The target is a YkgJ family cysteine cluster protein.

Target sequence: MIFDKNFSYAFDENACEKCGGKCCTGESGNIFASKEELEVLRKHLNLESKEFAEKYLRKVGFKMSFKEVECEDGFACIFFDTQKRNCSIYDFRPKQCRTFPFWEYFKTHQKELEKECIGICYLS

Starting nanobody, numbered sequentially along the chain: EVQLVESGGGQVETGGSLRLSCQASGSVSSIGVIAWFRQRPGKEREFVATIRIRDGSATYGSSVKGRFTISRDNAKSTVYLQMNSLKPEDTAVYYCYAIAYYDTSWGQGTQVTVSS

The predicted pose of the binder on its target:
Amino acid sequence: MIFDKNFSYAFDENACEKCGGKCCTGESGNIFASKEELEVLRKHLNLESKEFAEKYLRKVGFKMSFKEVECEDGFACIFFDTQKRNCSIYDFRPKQCRTFPFWEYFKTHQKELEKECIGICYLS
Amino acid sequence: EVQLVESGGGQVETGGSLRLSCQASGSVSSIGVIAWFRQRPGKEREFVATIRIRDGSATYGSSVKGRFTISRDNAKSTVYLQMNSLKPEDTAVYYCYAIAYYDTSWGQGTQVTVSS
């Protein structure tokens, strides 16, 4: 059970075994990563900068997001393995994916959080 | 959380060698990746090398490939950067960078100066 003092809920990290990747699938969205996170990932994949950007990234304003693919569940992150139903780049996940479900957005959108994560425990 | 401390920097002549260390403390079992970045005078930080902790697989920037080697000692919670055949353009502050389960961490940096 993981706690963050700024949030009214806790997260049961053991729920991910049964989840099947809800945070990586569903409605279309953006996954933003820092320059350093992207550079480490690119080097791990052994790709040149142009090839990596063309294959895995899309520009959203001044930021770069991972691309998505269509699937039975709507959309999935391009790094989601639809057969194993897990993230293929787990050790290299950007901060956004690593800090889920403790996002400021979910403090006022808890119904959406319940859709994305089965491990949420509300504190009374 | 993870704290990183670099050591092993200093001054060396062209063609020389140095070994940098990055020692991790805190939640060290949560670290999946360690990387070295450097900042040369007047330049942005640039990638040097990375190692995935669980299998030791390593990757290098093109300007250091064949000269630098990244390695790990999990018993000491330490990652090393062996720098051989050093050139004046390798002069920079070298930073250790960790990707851990819930956060990323930077060390304070260590200065490497390569004299001609």

All structures here are predicted, and every binding outcome is computed from them rather than measured.

The first mutant combines Val33Phe in CDR1 with Ile99Tyr in CDR3, and is predicted to destabilize the complex severely. In the parent, Val33 rests against target Asp91 and Phe92, and Ile99 against target Arg98. The mutant cannot be placed reliably on the target. Aromatic rings may be too bulky here, though either mutation could be responsible.

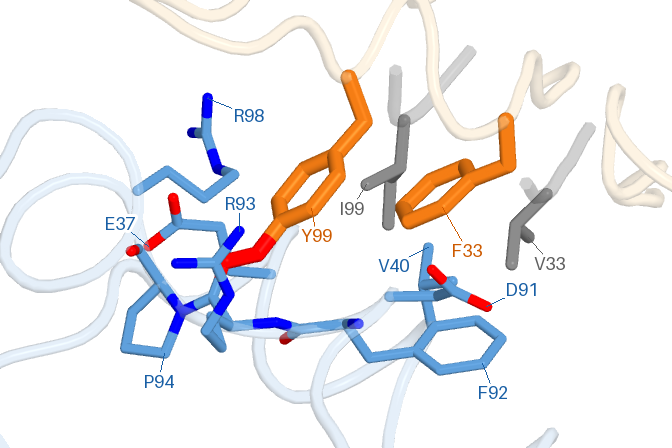
Val33Phe and Ile99Tyr near target Asp91, Phe92 and Arg98, with old side chains gray, new ones orange and target residues blue. Each close-up shows one of several predicted models, with close polar atoms joined by dashes; the description keeps to bonds found in a majority of the models.

With Val33Ala and the CDR2 mutation Arg52Met, predicted affinity falls. Both original side chains lie against target Asp91 and Phe92, and no dependable binding arrangement emerges without them. Alanine offers less nonpolar surface and methionine removes a charge near the aspartate, so both may weaken the same patch.

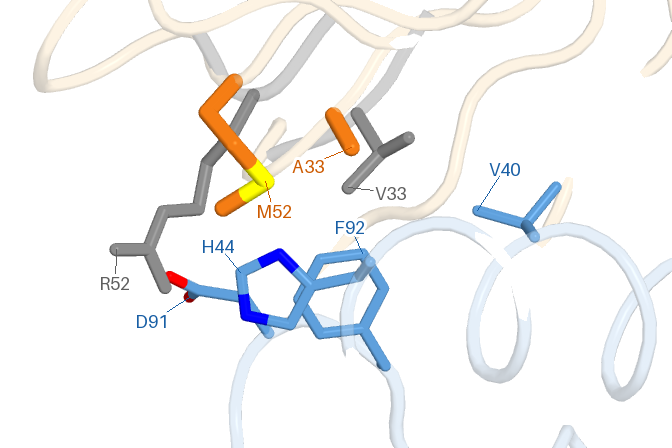
Val33Ala and Arg52Met beside target Asp91 and Phe92.

Val28Thr in CDR1 together with Ala100Ser in CDR3 is predicted to be tolerated. Neither residue at position 28 makes steady contact with the target. Position 100 hydrogen-bonds to target Arg98 through its backbone, which serine does as readily as alanine. The parent is kept.

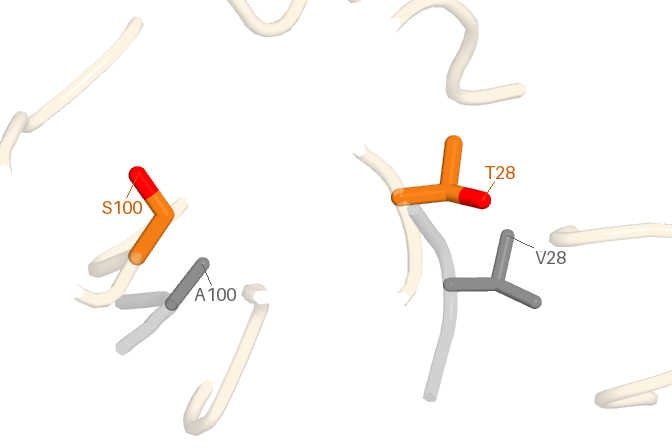
Val28Thr and Ala100Ser, with no target residue close enough to be drawn.

The pairing of Val33Trp and Ile99Lys is strongly disfavored by the calculation. The model no longer settles on a binding mode. Tryptophan may crowd the space valine fills beside target Phe92, while lysine would bring a positive charge toward target Arg98.

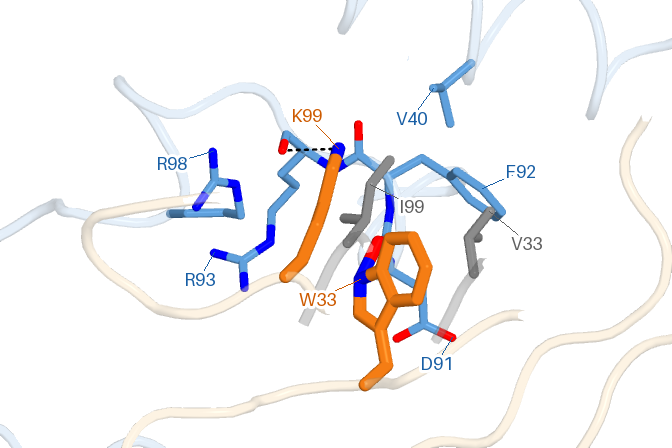
Val33Trp and Ile99Lys near target Asp91, Phe92 and Arg98.

Arg52Lys with the CDR3 mutation Tyr97His is predicted to be very damaging. In the parent, Arg52 meets target Asp91 and Phe92, and Tyr97 lies against Glu36 and Val40 on a target helix. The mutant's placement is uncertain. Lysine keeps the charge but lacks arginine's flat end, and histidine is smaller than tyrosine, so lost packing is plausible at either site.

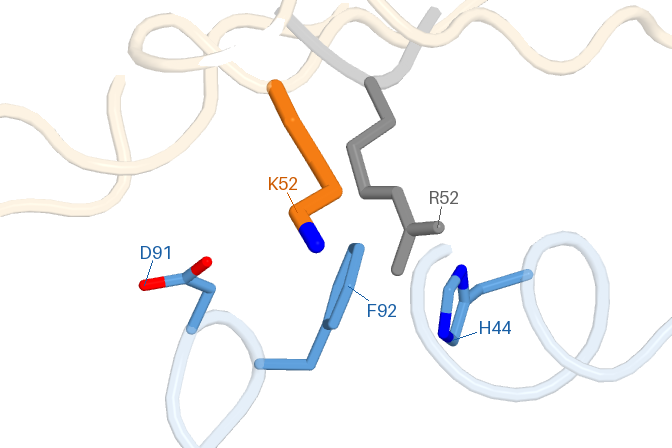
Arg52Lys beside target His44, Asp91 and Phe92.

Arg54Lys in CDR2 leaves predicted affinity essentially unchanged. Arginine forms a salt bridge with target Asp91, whereas lysine only grazes it. Binder Phe47 and Arg52 also lose contact with target Val40 and Phe92, respectively. The bridge appears dispensable, but the mutation brings no gain and is not retained.

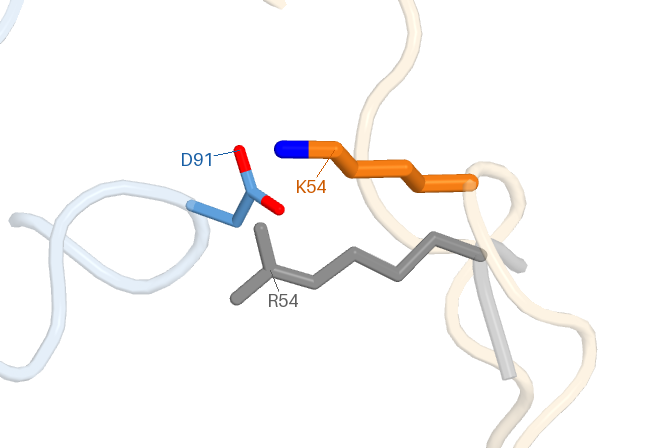
Arg54Lys beside target Asp91.

The calculation is indifferent to the CDR3 pair Tyr102Arg and Asp103Arg. Position 102 trades contact with target Ile2 for target Phe102 and a salt bridge to target Asp4. Position 103 keeps its backbone hydrogen bond to target Arg98 despite the charge reversal. A new salt bridge need not improve a design, and the parent stands.

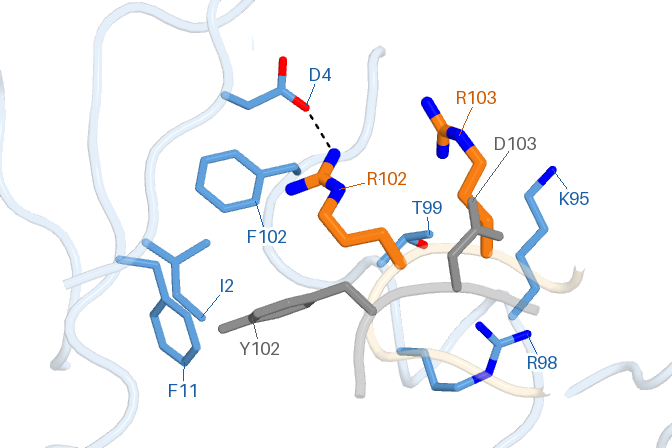
Tyr102Arg and Asp103Arg among target Ile2, Asp4, Arg98 and Phe102.

Tyr101Asn, also in CDR3, is predicted to stabilize the complex. Tyrosine lies against target Tyr90 and hydrogen-bonds to it, while asparagine only brushes target Arg93, Arg98 and Thr99. Binder Tyr102, however, gains contact with Arg98. The smaller residue may let the loop settle better, although the contacts alone hardly explain the gain. This mutant becomes the parent.

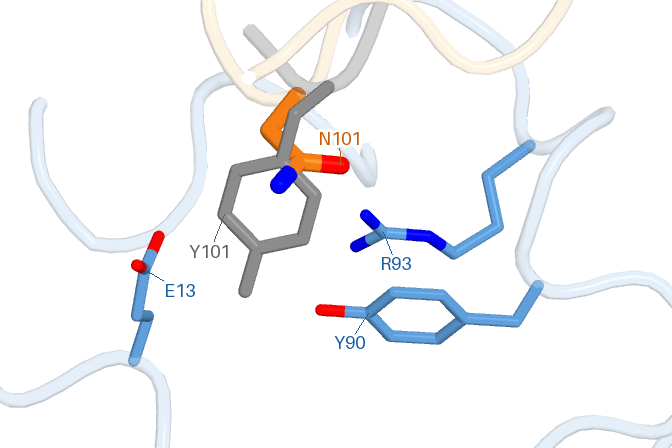
Tyr101Asn near target Glu13, Tyr90 and Arg93.

When Val33Arg is combined with Tyr102Leu, predicted affinity falls sharply. The parent's Val33 touches target Asp91 and Phe92, and its Tyr102 touches target Ile2, Arg98 and Thr99. No trustworthy complex is obtained for the mutant. Arginine may be a poor fit for valine's site, but leucine's share cannot be separated.

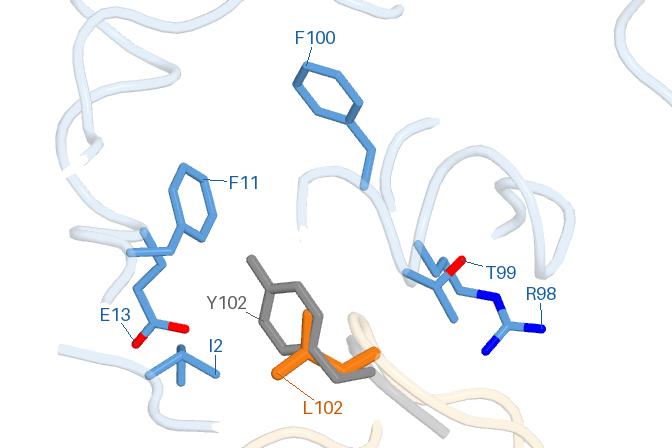
Tyr102Leu near target Ile2, Arg98 and Thr99, with the mutant laid onto the parent's pose.

Thr50Glu in CDR2 is predicted to be neutral. The longer glutamate makes fuller contact with target Val40, which threonine only skims, while binder Arg52 loses contact with target Asp91. These changes may offset each other, and Thr50 stays.

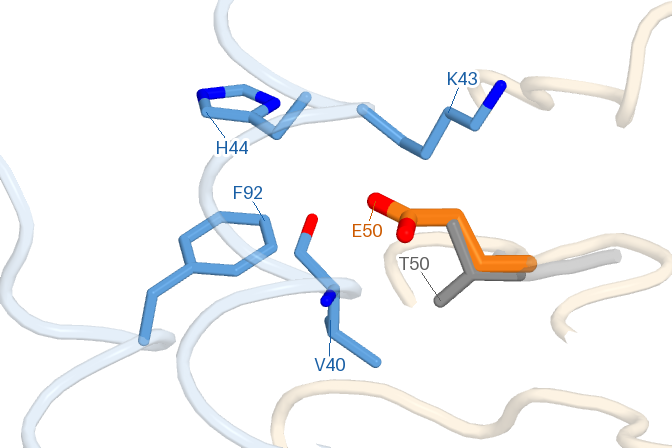
Thr50Glu near target Val40, Lys43, His44 and Phe92.

Thr59Phe in CDR2 plus Tyr102Pro makes little difference to predicted affinity. Phenylalanine keeps the contact with target Lys43 and adds target His44, whereas proline gives up most of tyrosine's packing. Binder Asp103 exchanges its backbone bond to target Arg98 for a salt bridge with target Lys95. With gains and losses seemingly balanced, neither mutation is adopted.

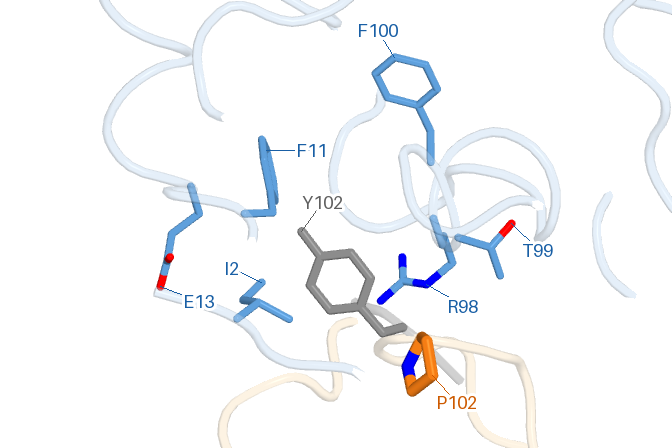
Tyr102Pro near target Ile2, Arg98 and Thr99.

Val33Lys on its own is predicted to destabilize the complex greatly. Valine's contacts with target Asp91 and Phe92 give way to an unresolved binding mode, even though lysine could in principle pair with the aspartate. Here position 33 alone is responsible. Together with the alanine, phenylalanine, tryptophan and arginine mutants, this suggests a snug site suited to valine's size and nonpolar shape.

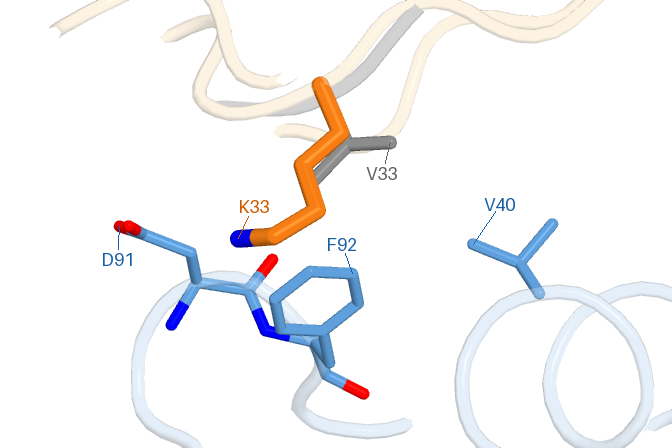
Val33Lys near target Val40, Asp91 and Phe92, with the mutant laid onto the parent's pose.

Arg52Tyr with Ile99Met is favored by the calculation. Tyrosine keeps arginine's contacts with target Asp91 and Phe92, hydrogen-bonds to Asp91 and reaches target His44. Methionine retains isoleucine's contacts with target Val40 and Arg98 and adds Phe92. A flat polar ring and a flexible nonpolar chain plausibly fill this patch better, though neither is tested alone.

Elsewhere, binder Tyr60 and Asn101 gain backbone hydrogen bonds to target Lys43 and Arg93, respectively, and Asp103 forms a salt bridge with target Lys95. Binder Tyr97 loses its contacts with target Glu36 and Val40, and Tyr102 loses target Arg98. Both mutations are carried forward.

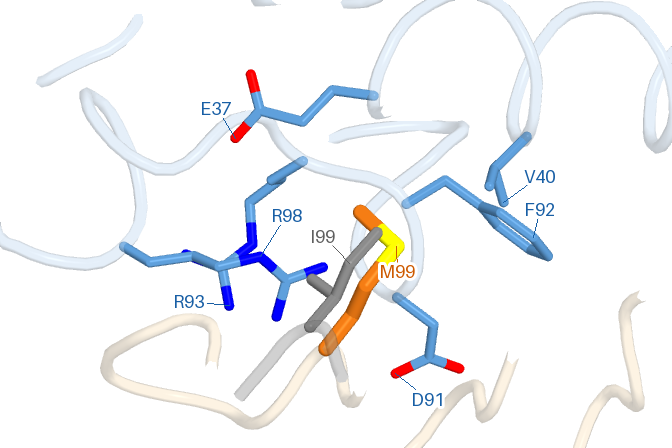
Ile99Met among target Val40, Phe92 and Arg98.

Predicted affinity rises with Gly32Asn in CDR1 and Arg54Lys. Glycine makes no steady contact, but asparagine lies against target Asp91 and hydrogen-bonds to target Arg98. Lys54 again gives up the salt bridge to Asp91, and binder Thr104 gains contact with target Lys95. Since Arg54Lys alone was neutral in an earlier parent, Asn32 is the likelier source of the gain. Both enter the new parent.

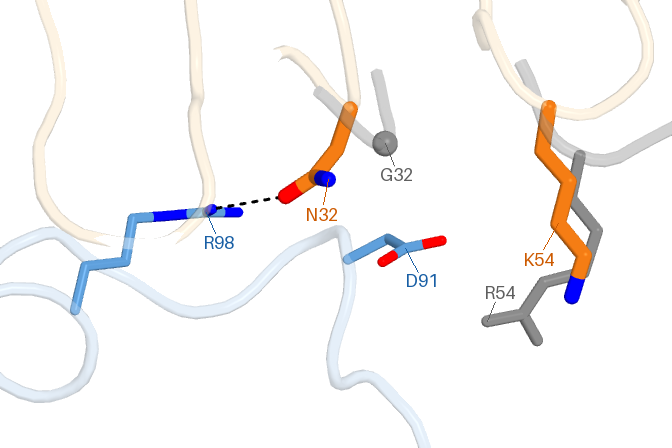
Gly32Asn and Arg54Lys beside target Asp91 and Arg98.

Asp103Leu is predicted to be highly damaging. The salt bridge to target Lys95 disappears, leucine finds no steady partner, and binder Arg45 loses its backbone hydrogen bond to target Lys35. Arginine was tolerated here alongside Tyr102Arg, but in a parent without that bridge. The acid may have become important as the interface shifted, or the site may simply prefer a polar residue. Asp103 is retained.

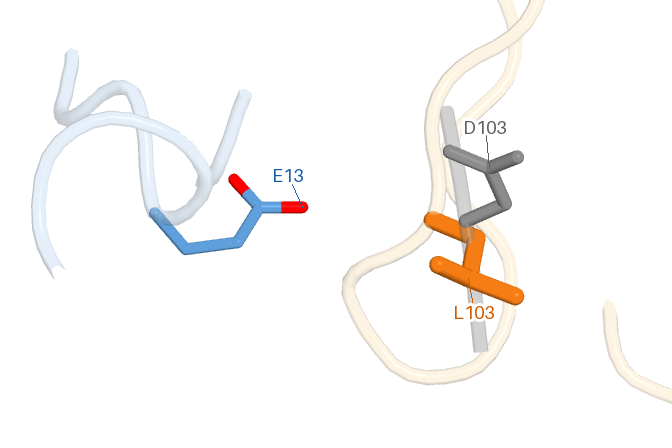
Asp103Leu near target Glu13, with the parent laid onto the mutant's pose.

Tyr102Arg alone has no appreciable effect on predicted affinity. Arginine keeps the contact with target Ile2, adds target Phe11, and hydrogen-bonds to the backbone of target Arg98, Thr99 and Phe100. The cost of ordering and desolvating a long charged chain may cancel these gains, and the parent is unchanged.

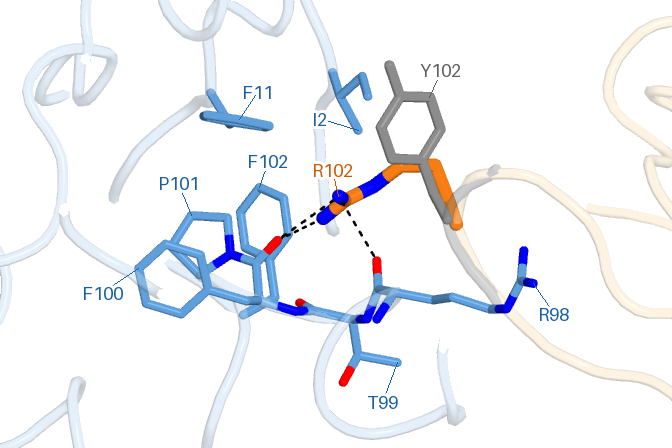
Tyr102Arg among target Ile2, Phe11, Arg98, Thr99 and Phe100.

The best design carries Gly32Asn, Arg52Tyr, Arg54Lys, Ile99Met and Tyr101Asn. It is predicted to bind far better than the starting nanobody, with moderate confidence in the modelled interface.

Final sequence: EVQLVESGGGQVETGGSLRLSCQASGSVSSINVIAWFRQRPGKEREFVATIYIKDGSATYGSSVKGRFTISRDNAKSTVYLQMNSLKPEDTAVYYCYAMANYDTSWGQGTQVTVSS

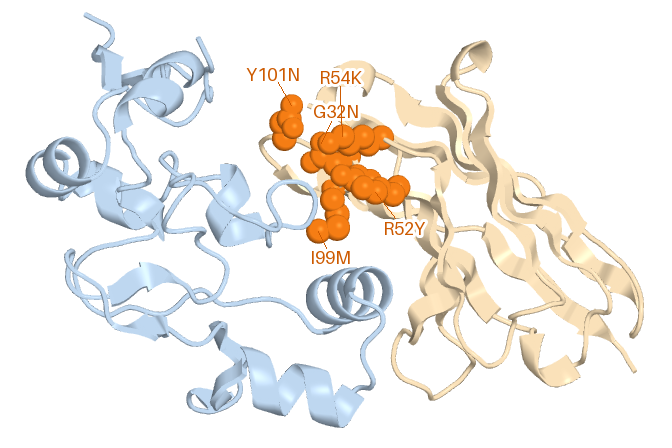
The final complex, with the target pale blue, the binder pale orange and side chains that differ from the start as orange spheres.

The predictions favor a binder that fits closely around target Asp91, Phe92 and Arg98. That means compact, nonpolar valine at binder position 33, with the best design adding tyrosine at 52, flexible methionine at 99 and hydrogen-bonding asparagine at 32. In CDR3, they favor asparagine over tyrosine at 101 and aspartate at 103 facing target Lys95, while the backbone at 100 bonds to target Arg98. Binder framework residues Phe37, Glu44, Arg45, Phe47, Tyr60 and Trp106 cover the target helix from Lys35 to Lys43, though their roles are untested by mutation.

The calculation argues against lysine at 33 and leucine at 103. From paired mutations only, it also cautions against other replacements of Val33, tyrosine or lysine at 99, methionine or lysine at 52, histidine at 97 and leucine at 102. Positions 28, 50, 54 and 59 appear more forgiving, and extra contacts at 50 or 102 do not by themselves raise predicted affinity.